Designing a minibinder against a bacterial peptidase A2 domain

A tryptophan, set in a strand beside a phenylalanine and a leucine, marks this site on a bacterial peptidase A2 domain-containing protein. A 66-residue minibinder meets that strand and a nearby proline-rich loop with two helices and the loop between them.

Target sequence: MPTIPFDARRRVIIVEAVAFALDGRPADLTVLVDTGAVKTGFRRSTLIGLGIDVDAATEFLWVSTASGSLEVPIFNLPQLRVFGATFTNLSVLCLPLPPTVPADGVLGFDVLSKFRLFVNYRRGIVVAEPFNGIWHGMRLVWQAIWTL

Starting binder: DEEELAEEAREAFEAYLREFQEEVRRRKERLAAASGGEPPKSREVVESWDELRLFLLFYQALLDSQ

Folding the sequences together gives this model.
């Protein structure tokens, strides 16, 4: 059961992940654990570095935000490894993450819902347990994330 | 002062979002022109996405760079 470190001083949970470029090379990434996001997504430059032709997007999605609507392109990510698990052919958003944001992407409900996540802010760790049909642990983790 | 910095950060973040949206619009126009057809339609899925959290990350990054 993997124990994943994060820097608790940042008041947000940012963890390491590995995505694989279209040519198979691994890319080390950082992702924000965000229970307020429905879909996983990444910054434009991150997707380009993985070999995805962002300028050739043919599928787009309207997402609701507090200030209105935001239209984002979507792509297929061949492989993402996070929390010790592998996700293949993951549909991901290209997100407007400004370059000063210290994460390459946002990990949303599409990934987070597969785990019971236990967050220990004092120790700066997340313990990720694959979901075995019981929801309770994920609710507790989501509540803890909102204490910023 | 912190209030002035926060307002500047909000304006910068909002400008970034506007430019992002304009780029999406231009890409859809290019695709339509290249195909000789209408622009690709966006799927109308109501998805919750908390842009406030992105702004807070952006603002925190600005503070850390001071």
């Amino acid at each position: 059961m993997p124990t994943i470190p994060f820097d608790a001083r940042r008041r947000v949970i940012i963890v390491e992940a590995v995505a694989f470029a279209l040519d198979g090379r691994p890319a080390d990434l950082t992702v924000l654990v965000d229970t307020g996001a429905v879909k996983t997504g990444f910054r434009r430059s991150t997707l380009i570095g993985l070999g995805i032709d962002v300028d050739a997007a043919t599928e787009f999605l309207w997402v609701s935000t507090a200030s209105g609507s935001l239209e984002v392109p979507i792509f297929n990510l061949p492989q993402l490894r996070v929390f010790g698990a592998t996700f293949t052919n993951l549909s991901v958003l290209c997100l407007p993450l400004p370059p000063t944001v210290p994460a390459d992407g946002v990990l949303g409900f599409d990934v987070l819902s597969k785990f019971r996540l236990f967050v220990n802010y004092r120790r700066g760790i997340v313990v990720a347990e694959p979901f075995n049909g019981i929801w309770h642990g994920m609710r507790l983790v989501w509540q803890a994330i909102w204490t910023l | 002062d912190e209030e002035e910095l926060a307002e500047e950060a909000r304006e910068a973040f909002e400008a970034y979002l506007r430019e992002f949206q304009e780029e999406v619009r231009r890409r859809k126009e290019r695709l339509a022109a290249a195909s000789g057809g209408e622009p690709p339609k966006s799927r109308e899925v109501v998805e919750s996405w908390d842009e406030l959290r992105l702004f807070l990350l952006f603002y925190q990054a600005l503070l850390d760079s001071q």

All structures and binding effects here are model predictions, and experiments might show something different. Each variant carries substitutions in the binder and is compared with the template, the best design so far.

What does E51D do to a second-helix glutamate that hydrogen-bonds to target T65 and S67? It is predicted to be neutral and is not kept. The shorter aspartate retains both partners and adds a hydrogen bond to the backbone of target A66, so either acid seems to suit this polar loop.

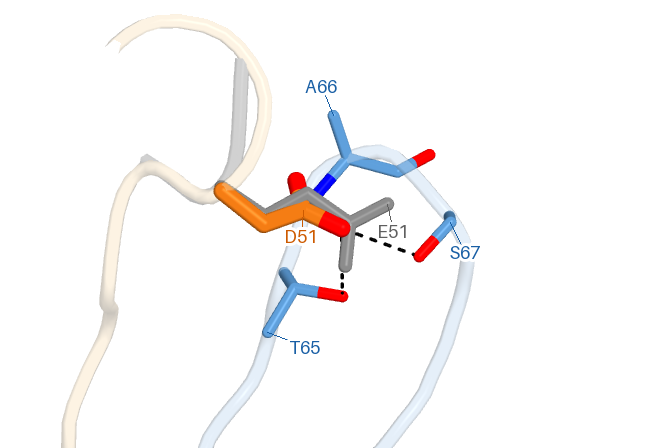
E51D beside target T65, A66 and S67, with the old side chain gray, the new one orange and target residues blue. Here and below, any dashes link polar atoms that lie close in one sampled model; only those that persist from model to model count as bonds in the text.

How does E47A fare in the connecting loop, where the glutamate only grazes target V38 and S64? The score is about level, and the template stays. Alanine rests against target V63 and forms a backbone hydrogen bond with S64, without a net gain.

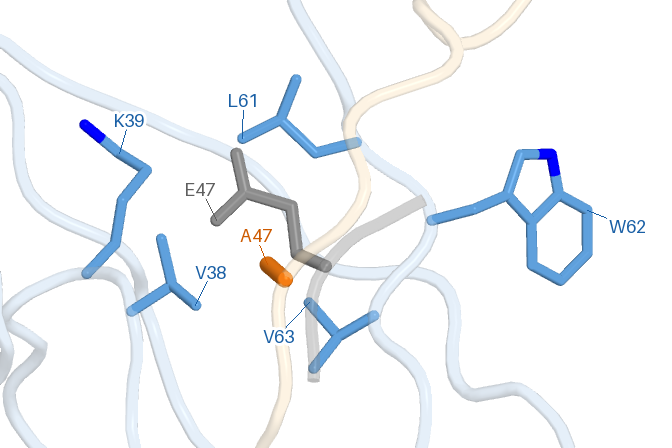
E47A with target V38, K39, L61, W62 and V63.

What if R30Q is paired with W49F? In the first helix, R30 brushes target D55, while the loop's W49 lies against target A37, V63, T65, L70, L95 and P96 and pairs its backbone with S64. The variant is predicted to diminish binding greatly and is dropped. It yields no reliable bound structure, and neither substitution can be singled out.

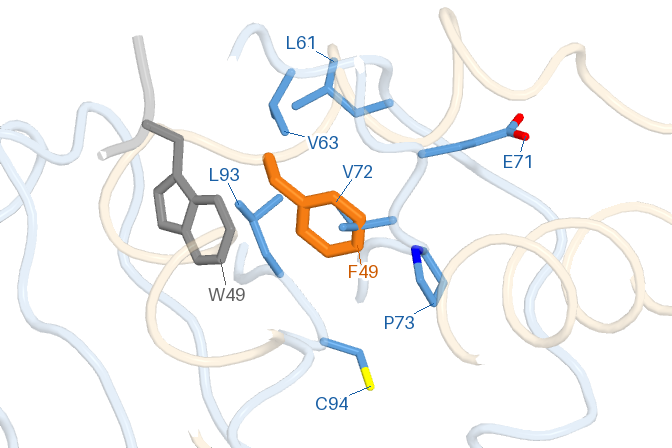
W49F laid onto the template's pose, near target V63, V72, P73 and L93.

What comes of K28M with R43H? First-helix K28 touches target F60 and forms a salt bridge with E71, and loop residue R43 bonds backbone to backbone with F60. The pair is computed to be highly unfavorable and is discarded. No dependable pose emerges; methionine cannot make the salt bridge, but the histidine could also be responsible.

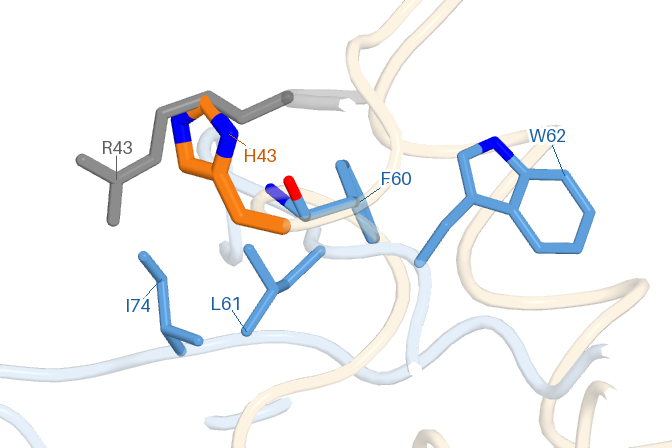
R43H laid onto the template's pose, near target F60, L61, W62 and I74.

Does L54I matter, given that this second-helix leucine sits against target L97? It is predicted to boost binding and becomes the template. Isoleucine touches the same residue, so the contacts do not explain the gain, though its earlier branch may fit this hydrophobic surface more closely.

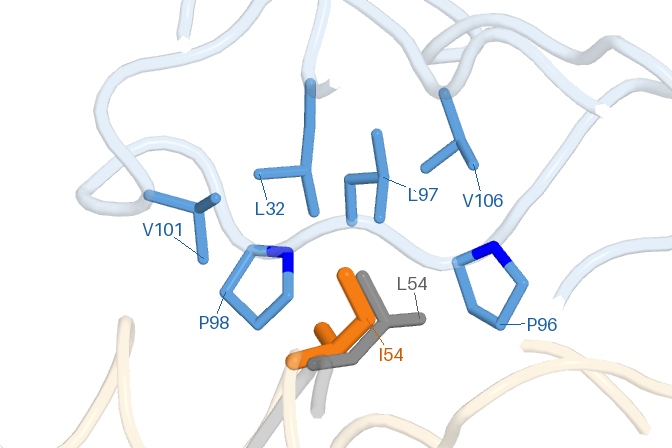
L54I among target L32, P96, L97, P98 and V101.

What happens with F20M and L31F, both in the first helix? F20 covers target V72, P73, C94, L95 and P96, and L31 leans on target T58 and F60. The variant is far inferior by the score and is set aside. Its placement is uncertain, and losing the broad ring of F20 is one possible cause.

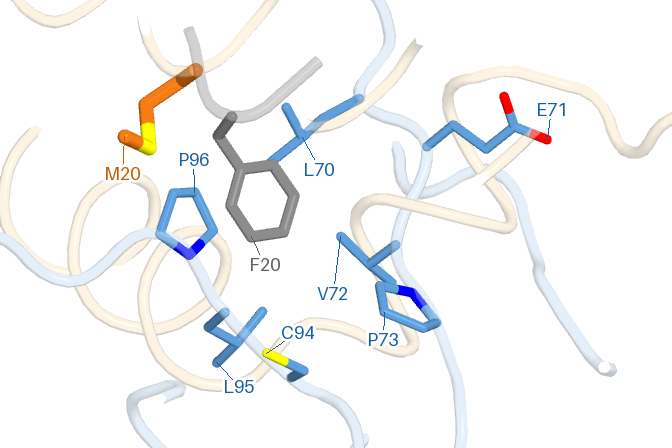
F20M laid onto the template's pose, near target V72, P73, C94, L95 and P96.

How do S42F and E51H act together? Loop residue S42 nestles against target F60 and W62 and hydrogen-bonds to E71, while E51 bonds to target T65 and S67. The combination is predicted to be strongly deleterious and is not kept. There is no trustworthy complex to inspect. Phenylalanine may crowd the serine's niche, or histidine may suit the polar loop poorly.

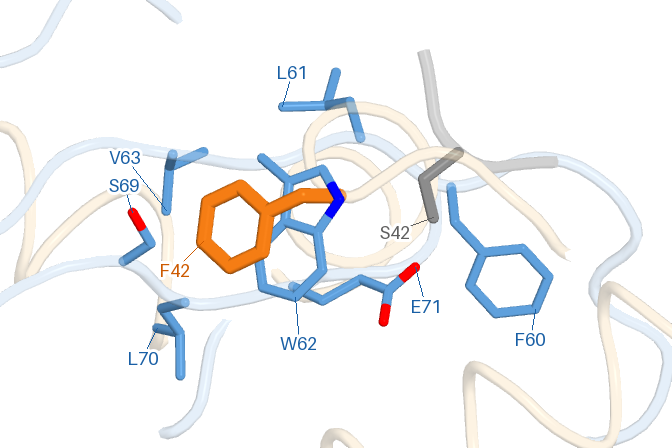
S42F laid onto the template's pose, near target F60, W62 and E71.

What about R43K, at an arginine whose backbone bonds to target F60 and W62? It is computed to make little difference, so arginine stays. Lysine keeps the F60 bond, loses the W62 bond, touches target L61 and forms a salt bridge with E59. Either long, positive side chain appears acceptable.

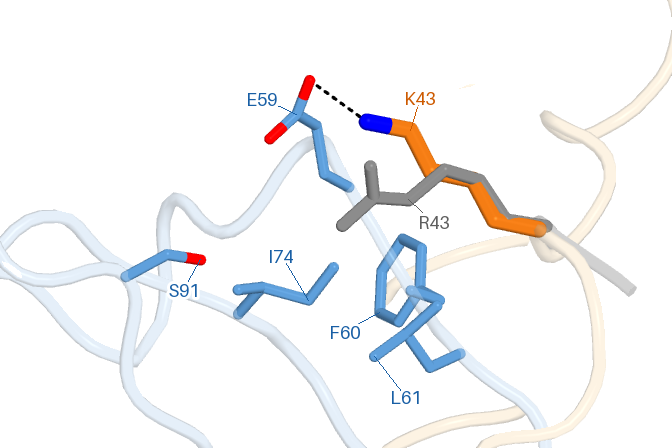
R43K with target E59, F60 and L61.

What does L17P do to a first-helix leucine resting on target P96? It is predicted to diminish binding sharply and is dropped. The binder finds no convincing pose, probably because proline lacks the backbone NH that a helix needs.

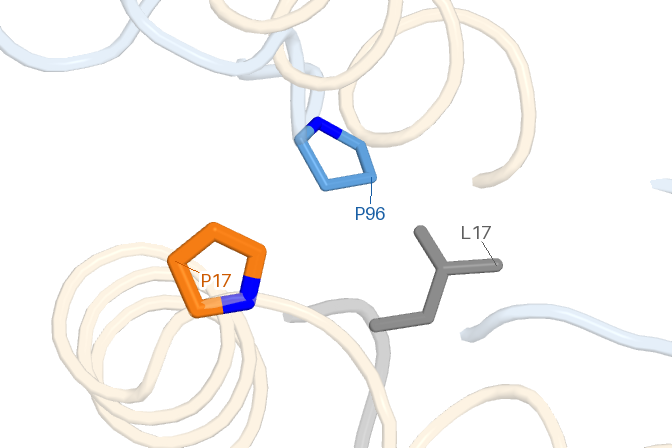
L17P laid onto the template's pose, beside target P96.

What follows from A12E with W49F? A12, in the first helix, has no lasting target contact, while W49 touches target T65, L70, L95 and P96 and pairs its backbone with S64. The variant is computed to be favorable, and both substitutions are carried forward.

E12 also stays clear of the target. F49 lies among target V63, L70, L95, P96 and L97, without the S64 bond in this structure. The smaller ring may settle well there, although neither substitution is tested alone. The earlier setback with W49F may therefore reflect R30Q or the different template.

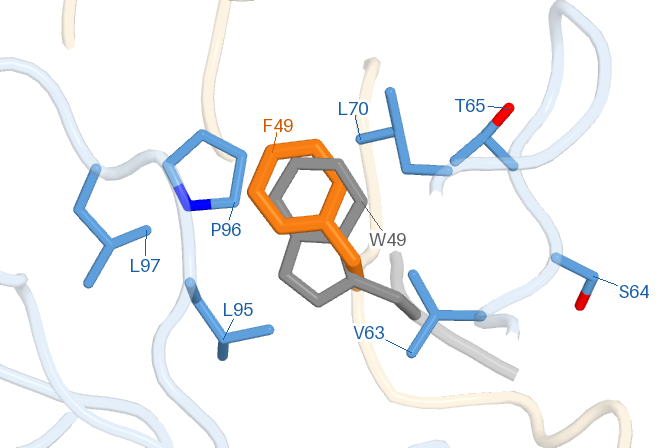
W49F among target V63, L70, L95, P96 and L97.

How does V45S affect a loop valine lying against target W62 and S64? It is superior by the score and joins the template. Serine touches target L61 and hydrogen-bonds to the W62 backbone, and binder R43 bonds to that backbone too, while binder V46 ceases to. A small polar side chain plausibly suits a strand edge with exposed backbone groups.

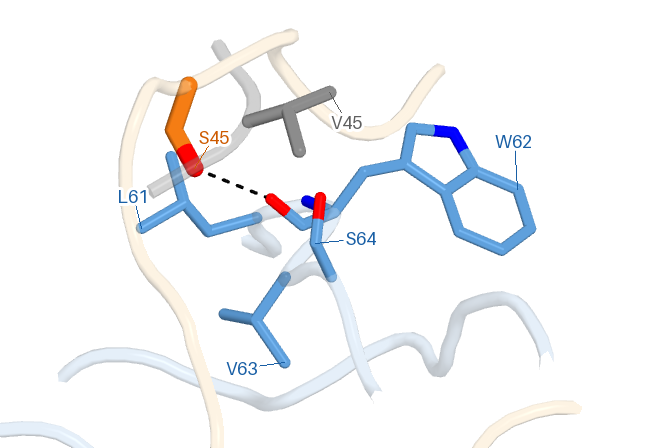
V45S along target L61, W62, V63 and S64.

What if L17P comes with E51I? L17 contacts target P96, and E51 hydrogen-bonds to target T65 and S67. The pair is predicted to be severely deleterious and is discarded. No credible pose results, as with L17P alone, so this says little about the isoleucine.

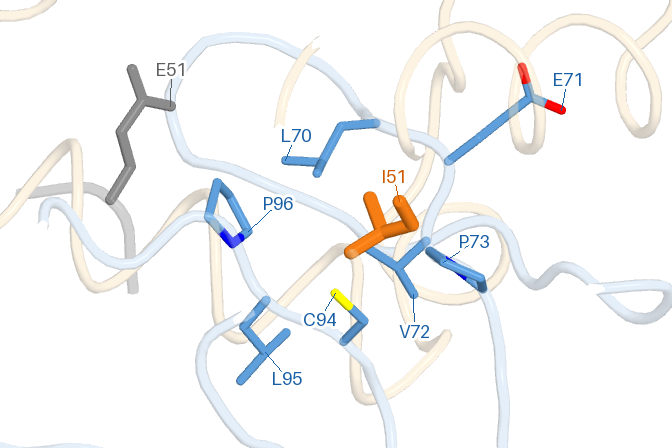
E51I laid onto the template's pose, with target L70, V72, L95 and P96 drawn.

What do E47A and E51D do together? In this template, E47 bonds to the backbones of target V38, K39 and S64 and touches L61, V63 and L93, while E51 still engages target T65 and S67. The pair is predicted to be beneficial, and both are kept.

A47 retains just the V63 contact and the S64 backbone bond. D51 bonds to target S67 and the A66 backbone, and binder S48 regains a bond to the backbone of target G36. Each substitution was neutral alone on the starting design, so the gain may depend on their pairing or on the intervening changes.

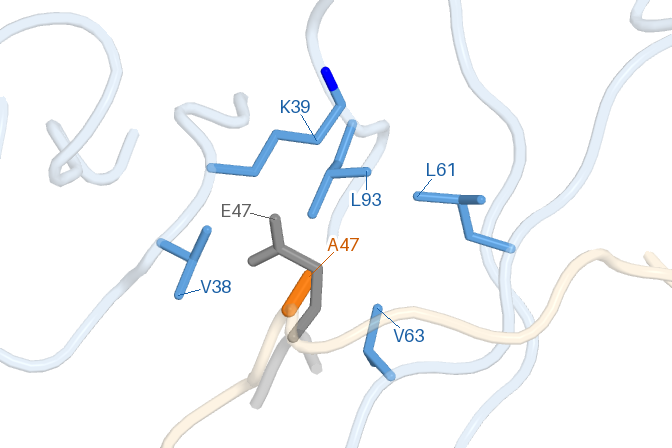
E47A with target V38, K39, L61, V63 and L93.

How does A47P fare, where alanine touches target V63 and pairs its backbone with S64? It is computed to be very unfavorable, and alanine stays. Proline shifts to target V38 and loses both earlier contacts. Having no backbone NH, it probably cannot sustain the pairing with S64.

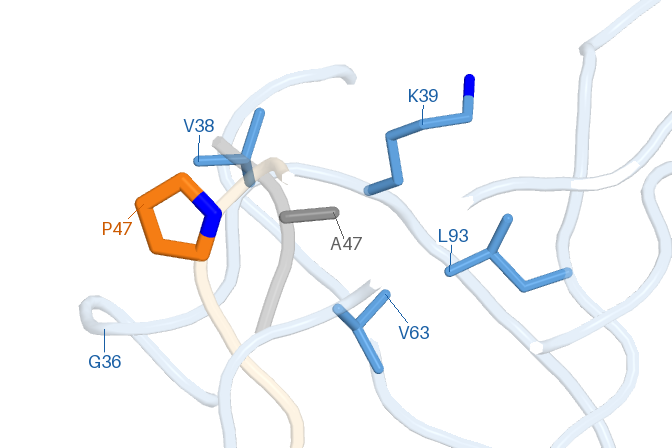
A47P near target G36, V38, K39 and V63.

What is the effect of R53L on a second-helix arginine that forms a salt bridge with target D34? It is predicted to be neutral and is not adopted. Leucine contacts target L32 instead, as does binder L57, so hydrophobic contact may offset the lost charge pair.

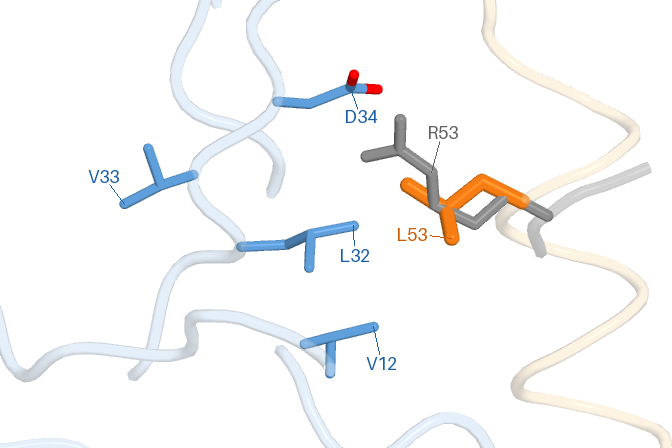
R53L with target V12, L32 and D34.

Does F58Y change anything for a second-helix ring set against target P98? The score hardly moves, and phenylalanine remains. Tyrosine makes the same contact, and its hydroxyl finds no evident target partner.

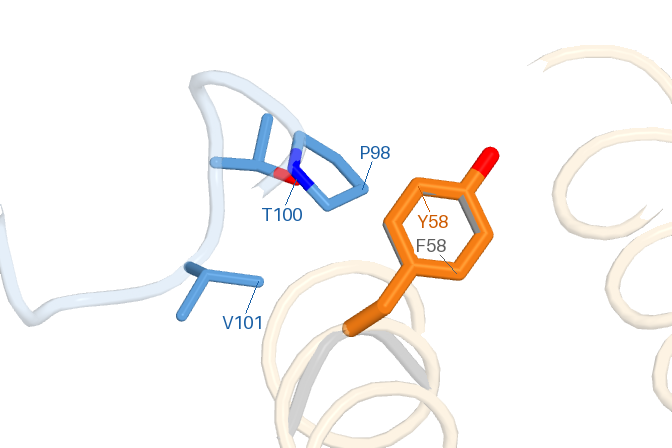
F58Y beside target P98, T100 and V101.

What does L31F do alone, at the leucine touching target T58 and F60? It is computed to be neutral and is not kept. The ring holds T58 but loses F60. This tolerance points to F20M as the likelier problem in their earlier pairing, though the template has since changed.

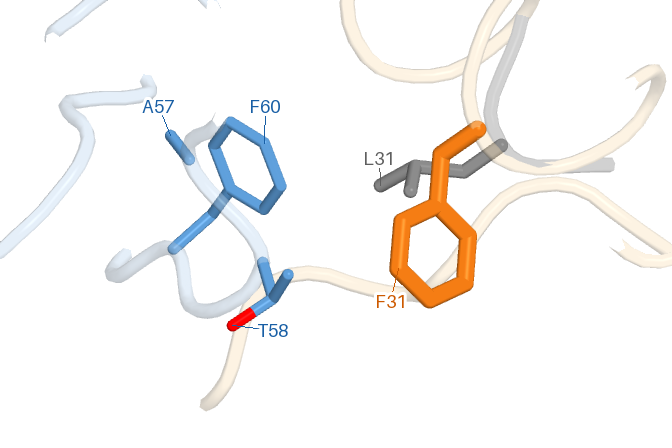
L31F with target A57, T58 and F60.

The best design overall carries A12E, V45S, E47A, W49F, E51D and L54I. It is far superior to the start by the score, and its interface is modelled with confidence.

Final binder: DEEELAEEAREEFEAYLREFQEEVRRRKERLAAASGGEPPKSRESVASFDDLRIFLLFYQALLDSQ

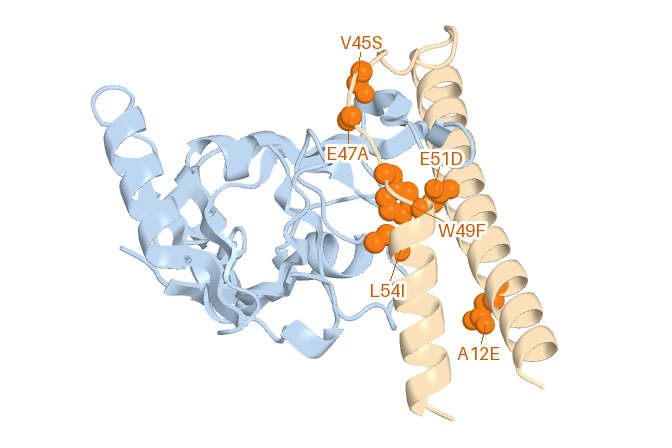
The final complex, with the target pale blue, the binder pale orange and side chains that differ from the start as orange spheres.

The predictions favor a binder that covers the target's L95 to P99 stretch with hydrophobic side chains: aromatic rings at binder positions 13, 16, 20, 49 and 58, leucine at 17 and isoleucine at 54. Of these, 13 and 16 are supported by contacts only. Along the target's F60 to S64 strand, they favor backbone pairing, with small residues at binder 42, 45 and 47 and arginine or lysine at 43. An acid at binder 51, aspartate in the best design, suits the target's T65 to S67 loop, and binder K28 complements target E71. Binder positions 31, 53 and 58 allow some variation.

The predictions most clearly disfavor proline at binder 17 or 47. R30Q, F20M, K28M, R43H, S42F, E51H and E51I also call for caution, though each is seen only as part of an unfavorable pair.